Researcher: The target is a DUF6891 domain-containing protein from the PVC group: MVRSGFYSRDRLLEIFTEEMYAPDELDPAEVSAELDAQFTQYEEEKQSYPPTTDCDRLDAAFKMMNERGVVAIQNAGYTQSDGFEDVGESYNQHPNKESVLGYCFYHGQDLERAVNGVGLYFAFGPVDPADEQTVGIEVGNIVRDSLERNGLAVEWDGTFENRLSVPKLNWQKR

The starting antibody Fv, numbered sequentially along each chain, is: VH: QVQLVQSGAEVKKPGASVKVSCKAFGYNITFSLIHWVRQAPGQGLEWVGWIFPVLGLTNYAQKFQGRVTMTRDTSISTAYMELSRLRSDDTAVYYCARAVSLLGYGYIWGQGTMVTVSS VL: DIQMTQSPSSVSASVGDRVTIACRASESVDDALNWYQQRPGKAPQLLIYAASKLASGVPSRFSGSGSGTDFTLTINSLQPEDFATYYCQQDFTQRYTFGGGTKLEIK

In silico complex, binder last:
Amino acid sequence: MVRSGFYSRDRLLEIFTEEMYAPDELDPAEVSAELDAQFTQYEEEKQSYPPTTDCDRLDAAFKMMNERGVVAIQNAGYTQSDGFEDVGESYNQHPNKESVLGYCFYHGQDLERAVNGVGLYFAFGPVDPADEQTVGIEVGNIVRDSLERNGLAVEWDGTFENRLSVPKLNWQKR
Amino acid sequence: QVQLVQSGAEVKKPGASVKVSCKAFGYNITFSLIHWVRQAPGQGLEWVGWIFPVLGLTNYAQKFQGRVTMTRDTSISTAYMELSRLRSDDTAVYYCARAVSLLGYGYIWGQGTMVTVSS
Amino acid sequence: DIQMTQSPSSVSASVGDRVTIACRASESVDDALNWYQQRPGKAPQLLIYAASKLASGVPSRFSGSGSGTDFTLTINSLQPEDFATYYCQQDFTQRYTFGGGTKLEIK
């Protein structure tokens, strides 16, 4: 999770020592030392990142999805069910719900896979459940187009039943 | 303190419908996926589907497409599962469940609702 | 929907034994594979998530391995409280599926 770029050193220490495990399951000093080592290595790796990374392309694609009526959230929850909770909260706070066609997200488990170099999978769908085979596929088309226009290669069979992916994604987040 | 409390046992004849309720206490279901899982006597677990209450979005196992309808009433924090054209092999305990948002903690399950389909 | 096939359907074992349970998916689910334990008359409880990660409070004698289509749950030193039914479950797709279950009985 260090290389994901979504968590500070102090936040990860808190997650591992206070939220994810009982207070005495992990030695805080050992966790702190390992995090320091990992963050030092991460800072060194950043020195070799290109000016525009695939993470930058992904950020631009998600911005484009949101501009095109898709509630699009990166690192939404940890599991797929958690990801839907994050989408629901974002949708509820959306200033113009009538403009929202659908949703798109990848969750924390998807993020772990991407950081480990096995590609990134996206969940998507319509906000109206009656429209899965029409609006749902259109949402998938918006997601694919937004990723492709921002320089990411997409694999998707065009059906609502299957997830959309970017199989060749080099995770380099500053 | 979070609990899911389901409606009571039901006995139905083949061809009828059943509607099971799942009321949440100590939590607002509006933003939670609510899963429905069934278990026939002496058999394994079978996922029926989920509902996402804020949107009314649903997803059903292929086996149940066309026979199951999941709905909700967020004002009373309650999810519903209706199964139509009942057959004897629909006899099962039906559970509702929601994911716990903390990493590694799994699901909170309702107590189950026995639905018996017999002629 | 992705089919999940467990084997064996039941196993008899003694306290202290090592038990393995297999789960096969009809198509790749990457590592989006969970294991549940269900004691008689109780709701299922999460044991393993993401193929190999232990849920909170789960003893280290439980372990999971595999990715793609073939997965294994291992109990290295069986305890009396481990006699239950075990299910694999995929959450890779929006339509979740369970395996048929493996009943672990005391001998």

Modeller: Every structure and effect described here comes from a computed model of the interface, not from measurement.

Researcher: The first step is heavy-chain Tyr107 to Lys. The tyrosine only grazes target Ser81. What happens?

Modeller: The substitution is predicted to impair binding, so tyrosine stays. No reliable bound structure emerges. Given how little it touches, the ring may matter by supporting its loop, CDR-H3.

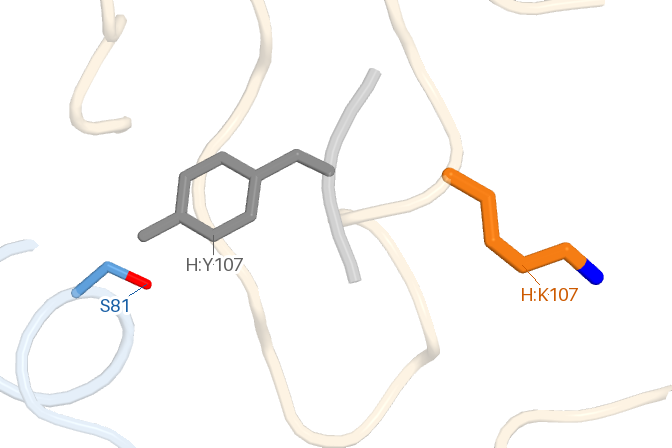
Heavy-chain Tyr107 to Lys near target Ser81, with the old side chain gray, the new one orange and target residues blue. The close-ups each come from a single predicted structure, whose polar contacts are dashed; only those that persist from model to model count as bonds in the text.

Researcher: What about heavy-chain Phe31 to Gln? This CDR-H1 ring rests against Gly88, Glu89 and Asn92 on a target helix.

Modeller: Predicted affinity decreases, and the substitution is dropped. The complex is too uncertain to show new contacts, but a flexible amide probably covers the flat patch at target Gly88 less well than a ring.

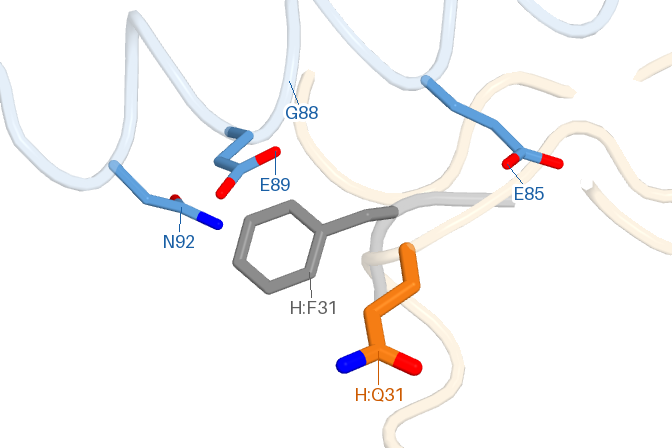
Heavy-chain Phe31 to Gln, with target Glu85, Gly88, Glu89 and Asn92.

Researcher: And heavy-chain Phe31 to Asp, at the same patch?

Modeller: This is also less likely to bind, by the model, so phenylalanine remains. The antibody again has no dependable placement. Losing the ring could explain both results, and target Glu89 may also repel aspartate.

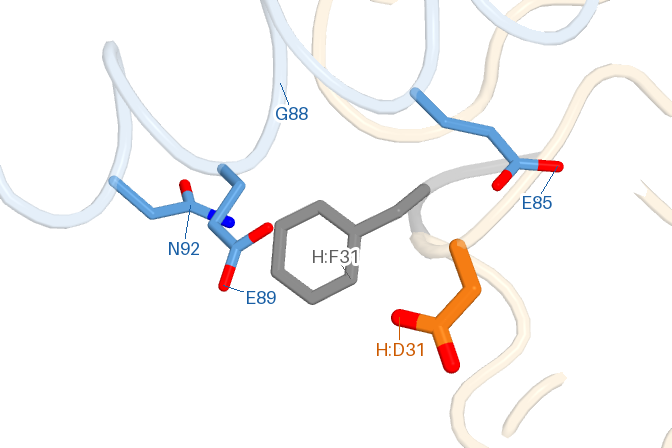
Heavy-chain Phe31 to Asp, with target Glu85, Gly88, Glu89 and Asn92.

Researcher: Heavy-chain Tyr105, in CDR-H3, brushes target Glu19. How does Tyr105 to Phe fare?

Modeller: It is predicted to diminish binding and is set aside. Only the hydroxyl is removed, which suggests a useful polar role, but there is no trustworthy structure of the variant to explain it.

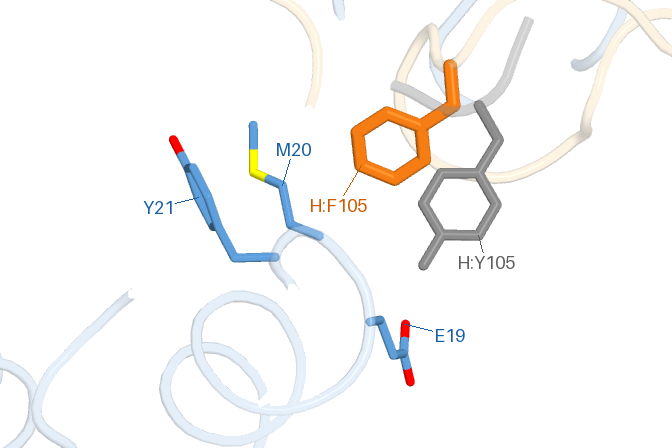
Heavy-chain Tyr105 to Phe beside target Glu19, Met20 and Tyr21.

Researcher: In CDR-L3, light-chain Phe92 lies against target Tyr121 and makes a backbone hydrogen bond to target Arg163. What does Phe92 to Asn do?

Modeller: It is expected to reduce affinity sharply, so the starting sequence remains the working design. The bound arrangement is unresolved. A small polar side chain probably cannot replace a ring against target Tyr121.

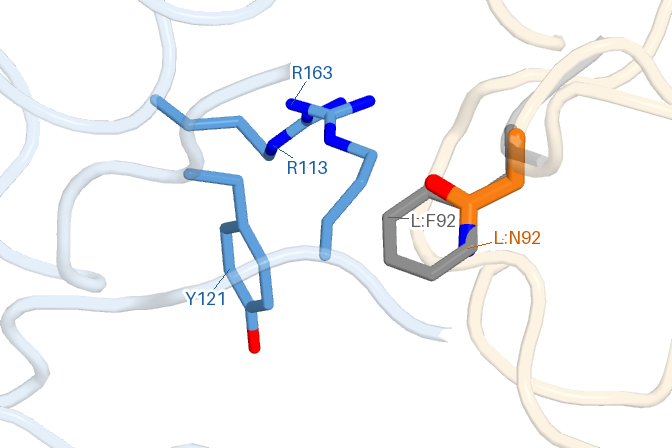
Light-chain Phe92 to Asn, with target Arg113, Tyr121 and Arg163.

Researcher: Next is light-chain Asp30 to Leu, in CDR-L1. The aspartate hardly reaches target Arg113 and Tyr121.

Modeller: Predicted affinity increases greatly, and this becomes the working design. Leucine nestles against target Arg113, Val118 and Tyr121. Despite the arginine's charge, this spot seems to suit a hydrophobic group that can cover its carbon stem and the neighbouring side chains.

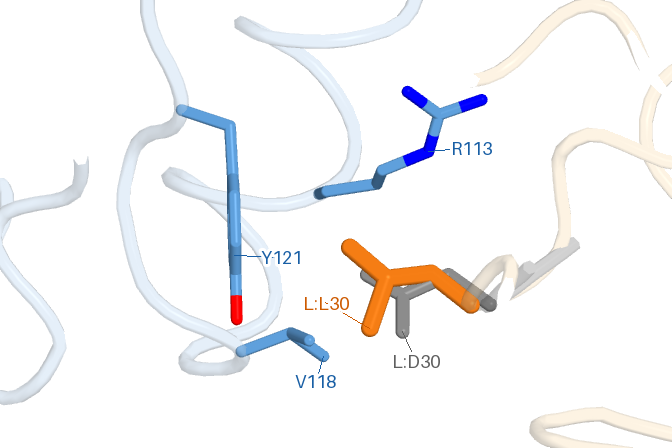
Light-chain Asp30 to Leu among target Arg113, Val118 and Tyr121.

Researcher: What of heavy-chain Ser101 to Arg? This CDR-H3 serine has marginal contact with target Asp82.

Modeller: The substitution is predicted to boost binding and is carried forward. Arginine lies along target Asp82, hydrogen-bonds to its backbone, and forms salt bridges with target Glu85 and Asp86. Reaching this acidic cluster with a long, positive side chain apparently outweighs a lost hydrogen bond between light-chain Gln94 and the target Phe124 backbone.

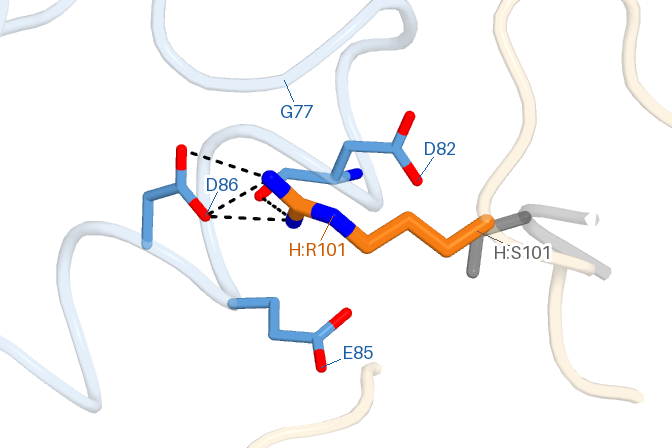
Heavy-chain Ser101 to Arg, with target Gly77, Asp82, Glu85 and Asp86.

Researcher: Heavy-chain Tyr107 still just skims target Ser81. How does Tyr107 to Gln compare with the working design?

Modeller: By the model, it is less likely to bind, and it is not kept. Glutamine finds no lasting target contact, although light-chain Gln94 and Tyr96 gain hydrogen bonds to the target's Phe124 backbone and Ser81, respectively. As with lysine, the missing ring may be the cause.

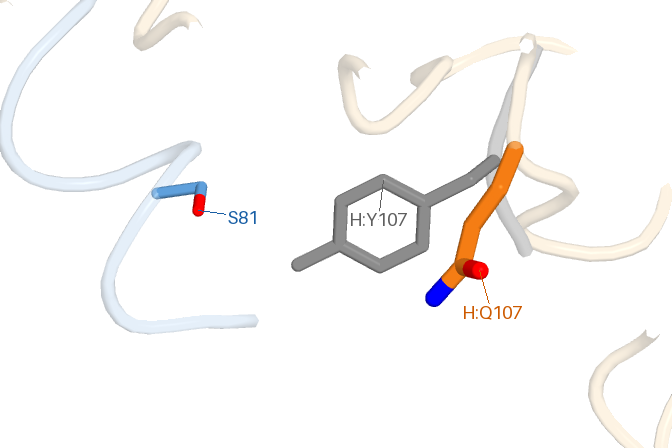
Heavy-chain Tyr107 to Gln near target Ser81.

Researcher: And heavy-chain Gly104 to Ile, where the CDR-H3 glycine scarcely meets target Met20?

Modeller: Predicted affinity is about the same, so glycine stays. Isoleucine does settle against target Met20, but heavy-chain His35 loses its hydrogen bond to target Ser81. The gain and loss may cancel.

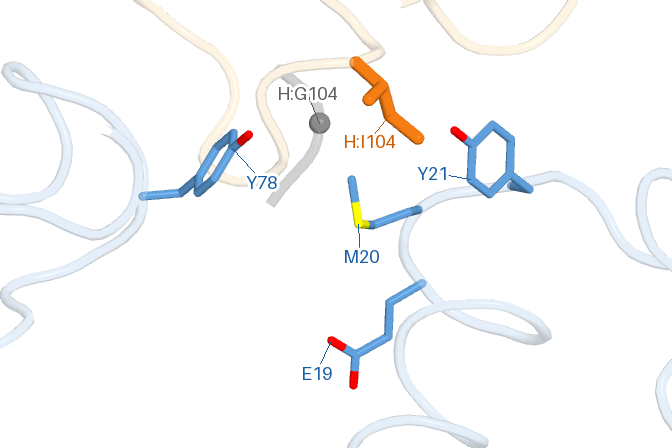
Heavy-chain Gly104 to Ile, with target Glu19, Met20, Tyr21 and Tyr78.

Researcher: Heavy-chain Phe52, in CDR-H2, presses against target Phe84 and Gly88. What follows from Phe52 to Leu?

Modeller: It is expected to enhance affinity and joins the working design. Leucine keeps the contact with target Phe84, while heavy-chain Val54 takes over at target Gly88. Heavy-chain Leu33 gains packing and a backbone hydrogen bond with target Glu85. Meanwhile, heavy-chain Leu55 leaves target Val127, and light-chain Gly57 loses a backbone hydrogen bond to target Glu25. The smaller side chain may let its neighbours sit closer to the helix.

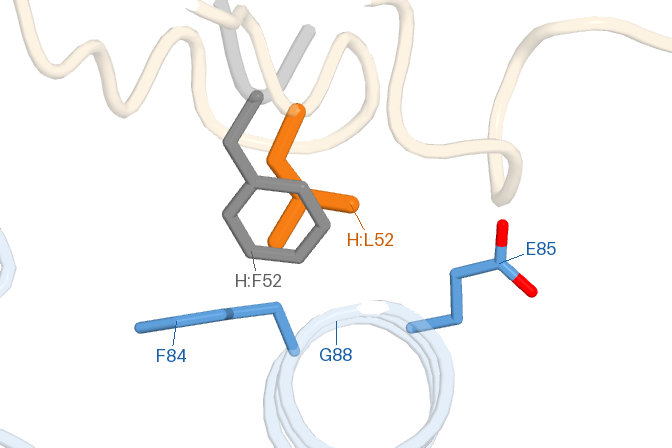
Heavy-chain Phe52 to Leu beside target Phe84, Glu85 and Gly88.

Researcher: Light-chain Arg95, in CDR-L3, forms a salt bridge with target Glu132. What about Arg95 to Tyr?

Modeller: Predicted binding holds level, and arginine is retained. Tyrosine leans on target Glu161, and light-chain Tyr96 gains packing and a hydrogen bond with target Gln80. However, light-chain Gln94 loses its contact with target Phe84 and its hydrogen bond to target Tyr103. It looks like an even trade.

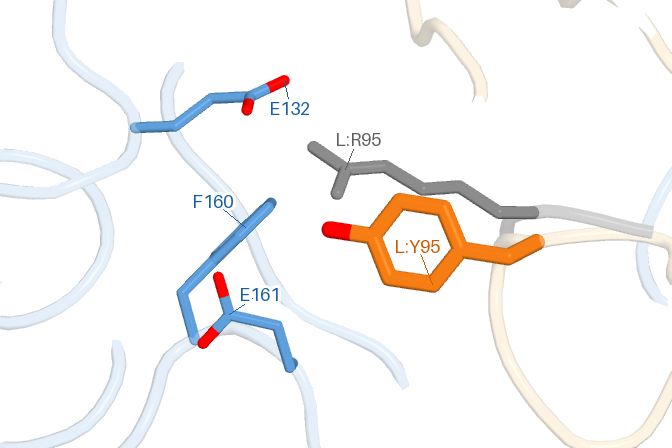
Light-chain Arg95 to Tyr, with target Glu132, Phe160 and Glu161.

Researcher: The next step is light-chain Phe92 to His. The phenylalanine now touches target Tyr121 and Arg163, keeping its backbone hydrogen bond to the latter.

Modeller: Little change in affinity is expected, so the working design stands. Histidine contacts only target Tyr121, and heavy-chain Arg101 gains a salt bridge with target Asp82. The contrast with asparagine suggests that a flat ring matters here, though that variant has a different background.

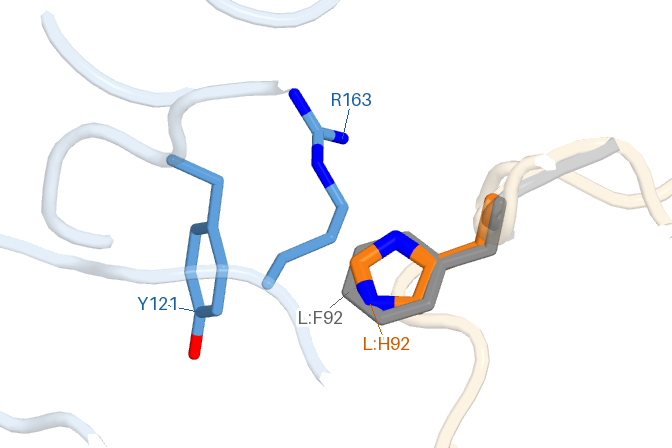
Light-chain Phe92 to His beside target Tyr121 and Arg163.

Researcher: How about heavy-chain Ser32 to Thr? This CDR-H1 serine makes faint contact with target Glu85.

Modeller: Modelled binding is essentially unchanged, and serine stays. Threonine is just as peripheral. Heavy-chain Tyr105 gains contact with target Thr79, while heavy-chain Leu103 leaves target Met20 and Tyr78, and light-chain Lys53 loses its hydrogen bond to that tyrosine. The contacts do not explain why these losses cost so little.

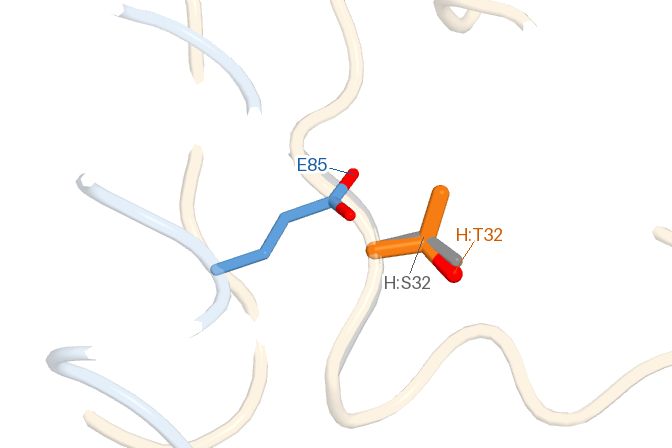
Heavy-chain Ser32 to Thr near target Glu85.

Researcher: Light-chain Tyr96, in CDR-L3, hydrogen-bonds to the backbone and side chain of target Ser81. What does Tyr96 to Asp do?

Modeller: Predicted affinity hardly moves, and the substitution is not adopted. Aspartate merely grazes target Gln80, while light-chain Gly57 regains its backbone hydrogen bond to target Glu25. The tyrosine's hydrogen bonds may add little net benefit, since they replace bonds to water.

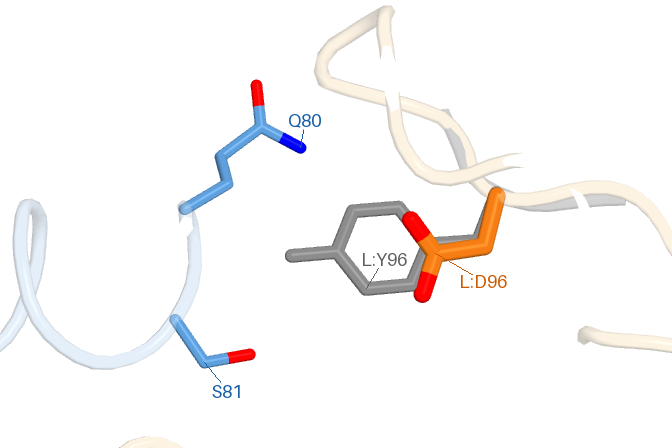
Light-chain Tyr96 to Asp, with target Gln80 and Ser81.

Researcher: Which design ranks highest overall?

Modeller: The one combining light-chain Asp30 to Leu, heavy-chain Ser101 to Arg and heavy-chain Phe52 to Leu. Its interface is confidently modelled, and it is predicted to bind far better than the start. Its sequence is: VH: QVQLVQSGAEVKKPGASVKVSCKAFGYNITFSLIHWVRQAPGQGLEWVGWILPVLGLTNYAQKFQGRVTMTRDTSISTAYMELSRLRSDDTAVYYCARAVRLLGYGYIWGQGTMVTVSS VL: DIQMTQSPSSVSASVGDRVTIACRASESVLDALNWYQQRPGKAPQLLIYAASKLASGVPSRFSGSGSGTDFTLTINSLQPEDFATYYCQQDFTQRYTFGGGTKLEIK

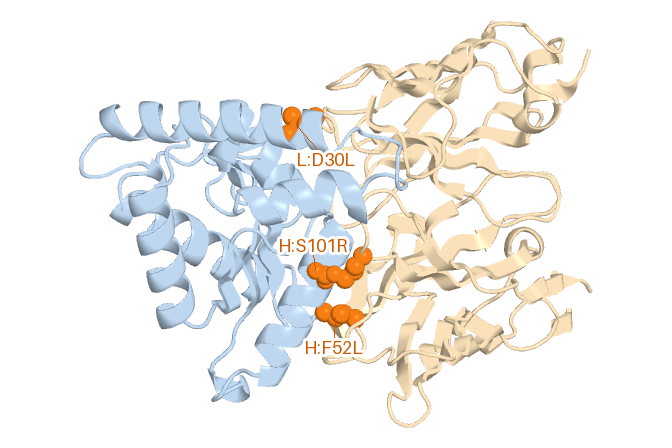
The whole final complex, with the target pale blue, the binder pale orange and side chains that differ from the start as orange spheres.

Researcher: What does this target want from a binder?

Modeller: The predictions favor hydrophobic cover around target Tyr121, with leucine at light-chain 30 and a ring, phenylalanine or histidine, at light-chain 92. Along the target helix from Gln80 to Asn92, they favor arginine at heavy-chain 101 for the acidic cluster, leucine over phenylalanine at heavy-chain 52 against target Phe84, and phenylalanine at heavy-chain 31 over target Gly88. Tyrosine is preferred at heavy-chain 105 and also at 107, where it hydrogen-bonds to target Ser81 in the final model.

They disfavor exchanging the rings at heavy-chain 31 and 107 or light-chain 92 for nonaromatic polar or charged side chains, removing the hydroxyl at heavy-chain 105, and placing aspartate at light-chain 30. Heavy-chain 32 and 104 and light-chain 95 and 96 tolerate their substitutions without predicted gain, so any new contact is best weighed against what shifts elsewhere.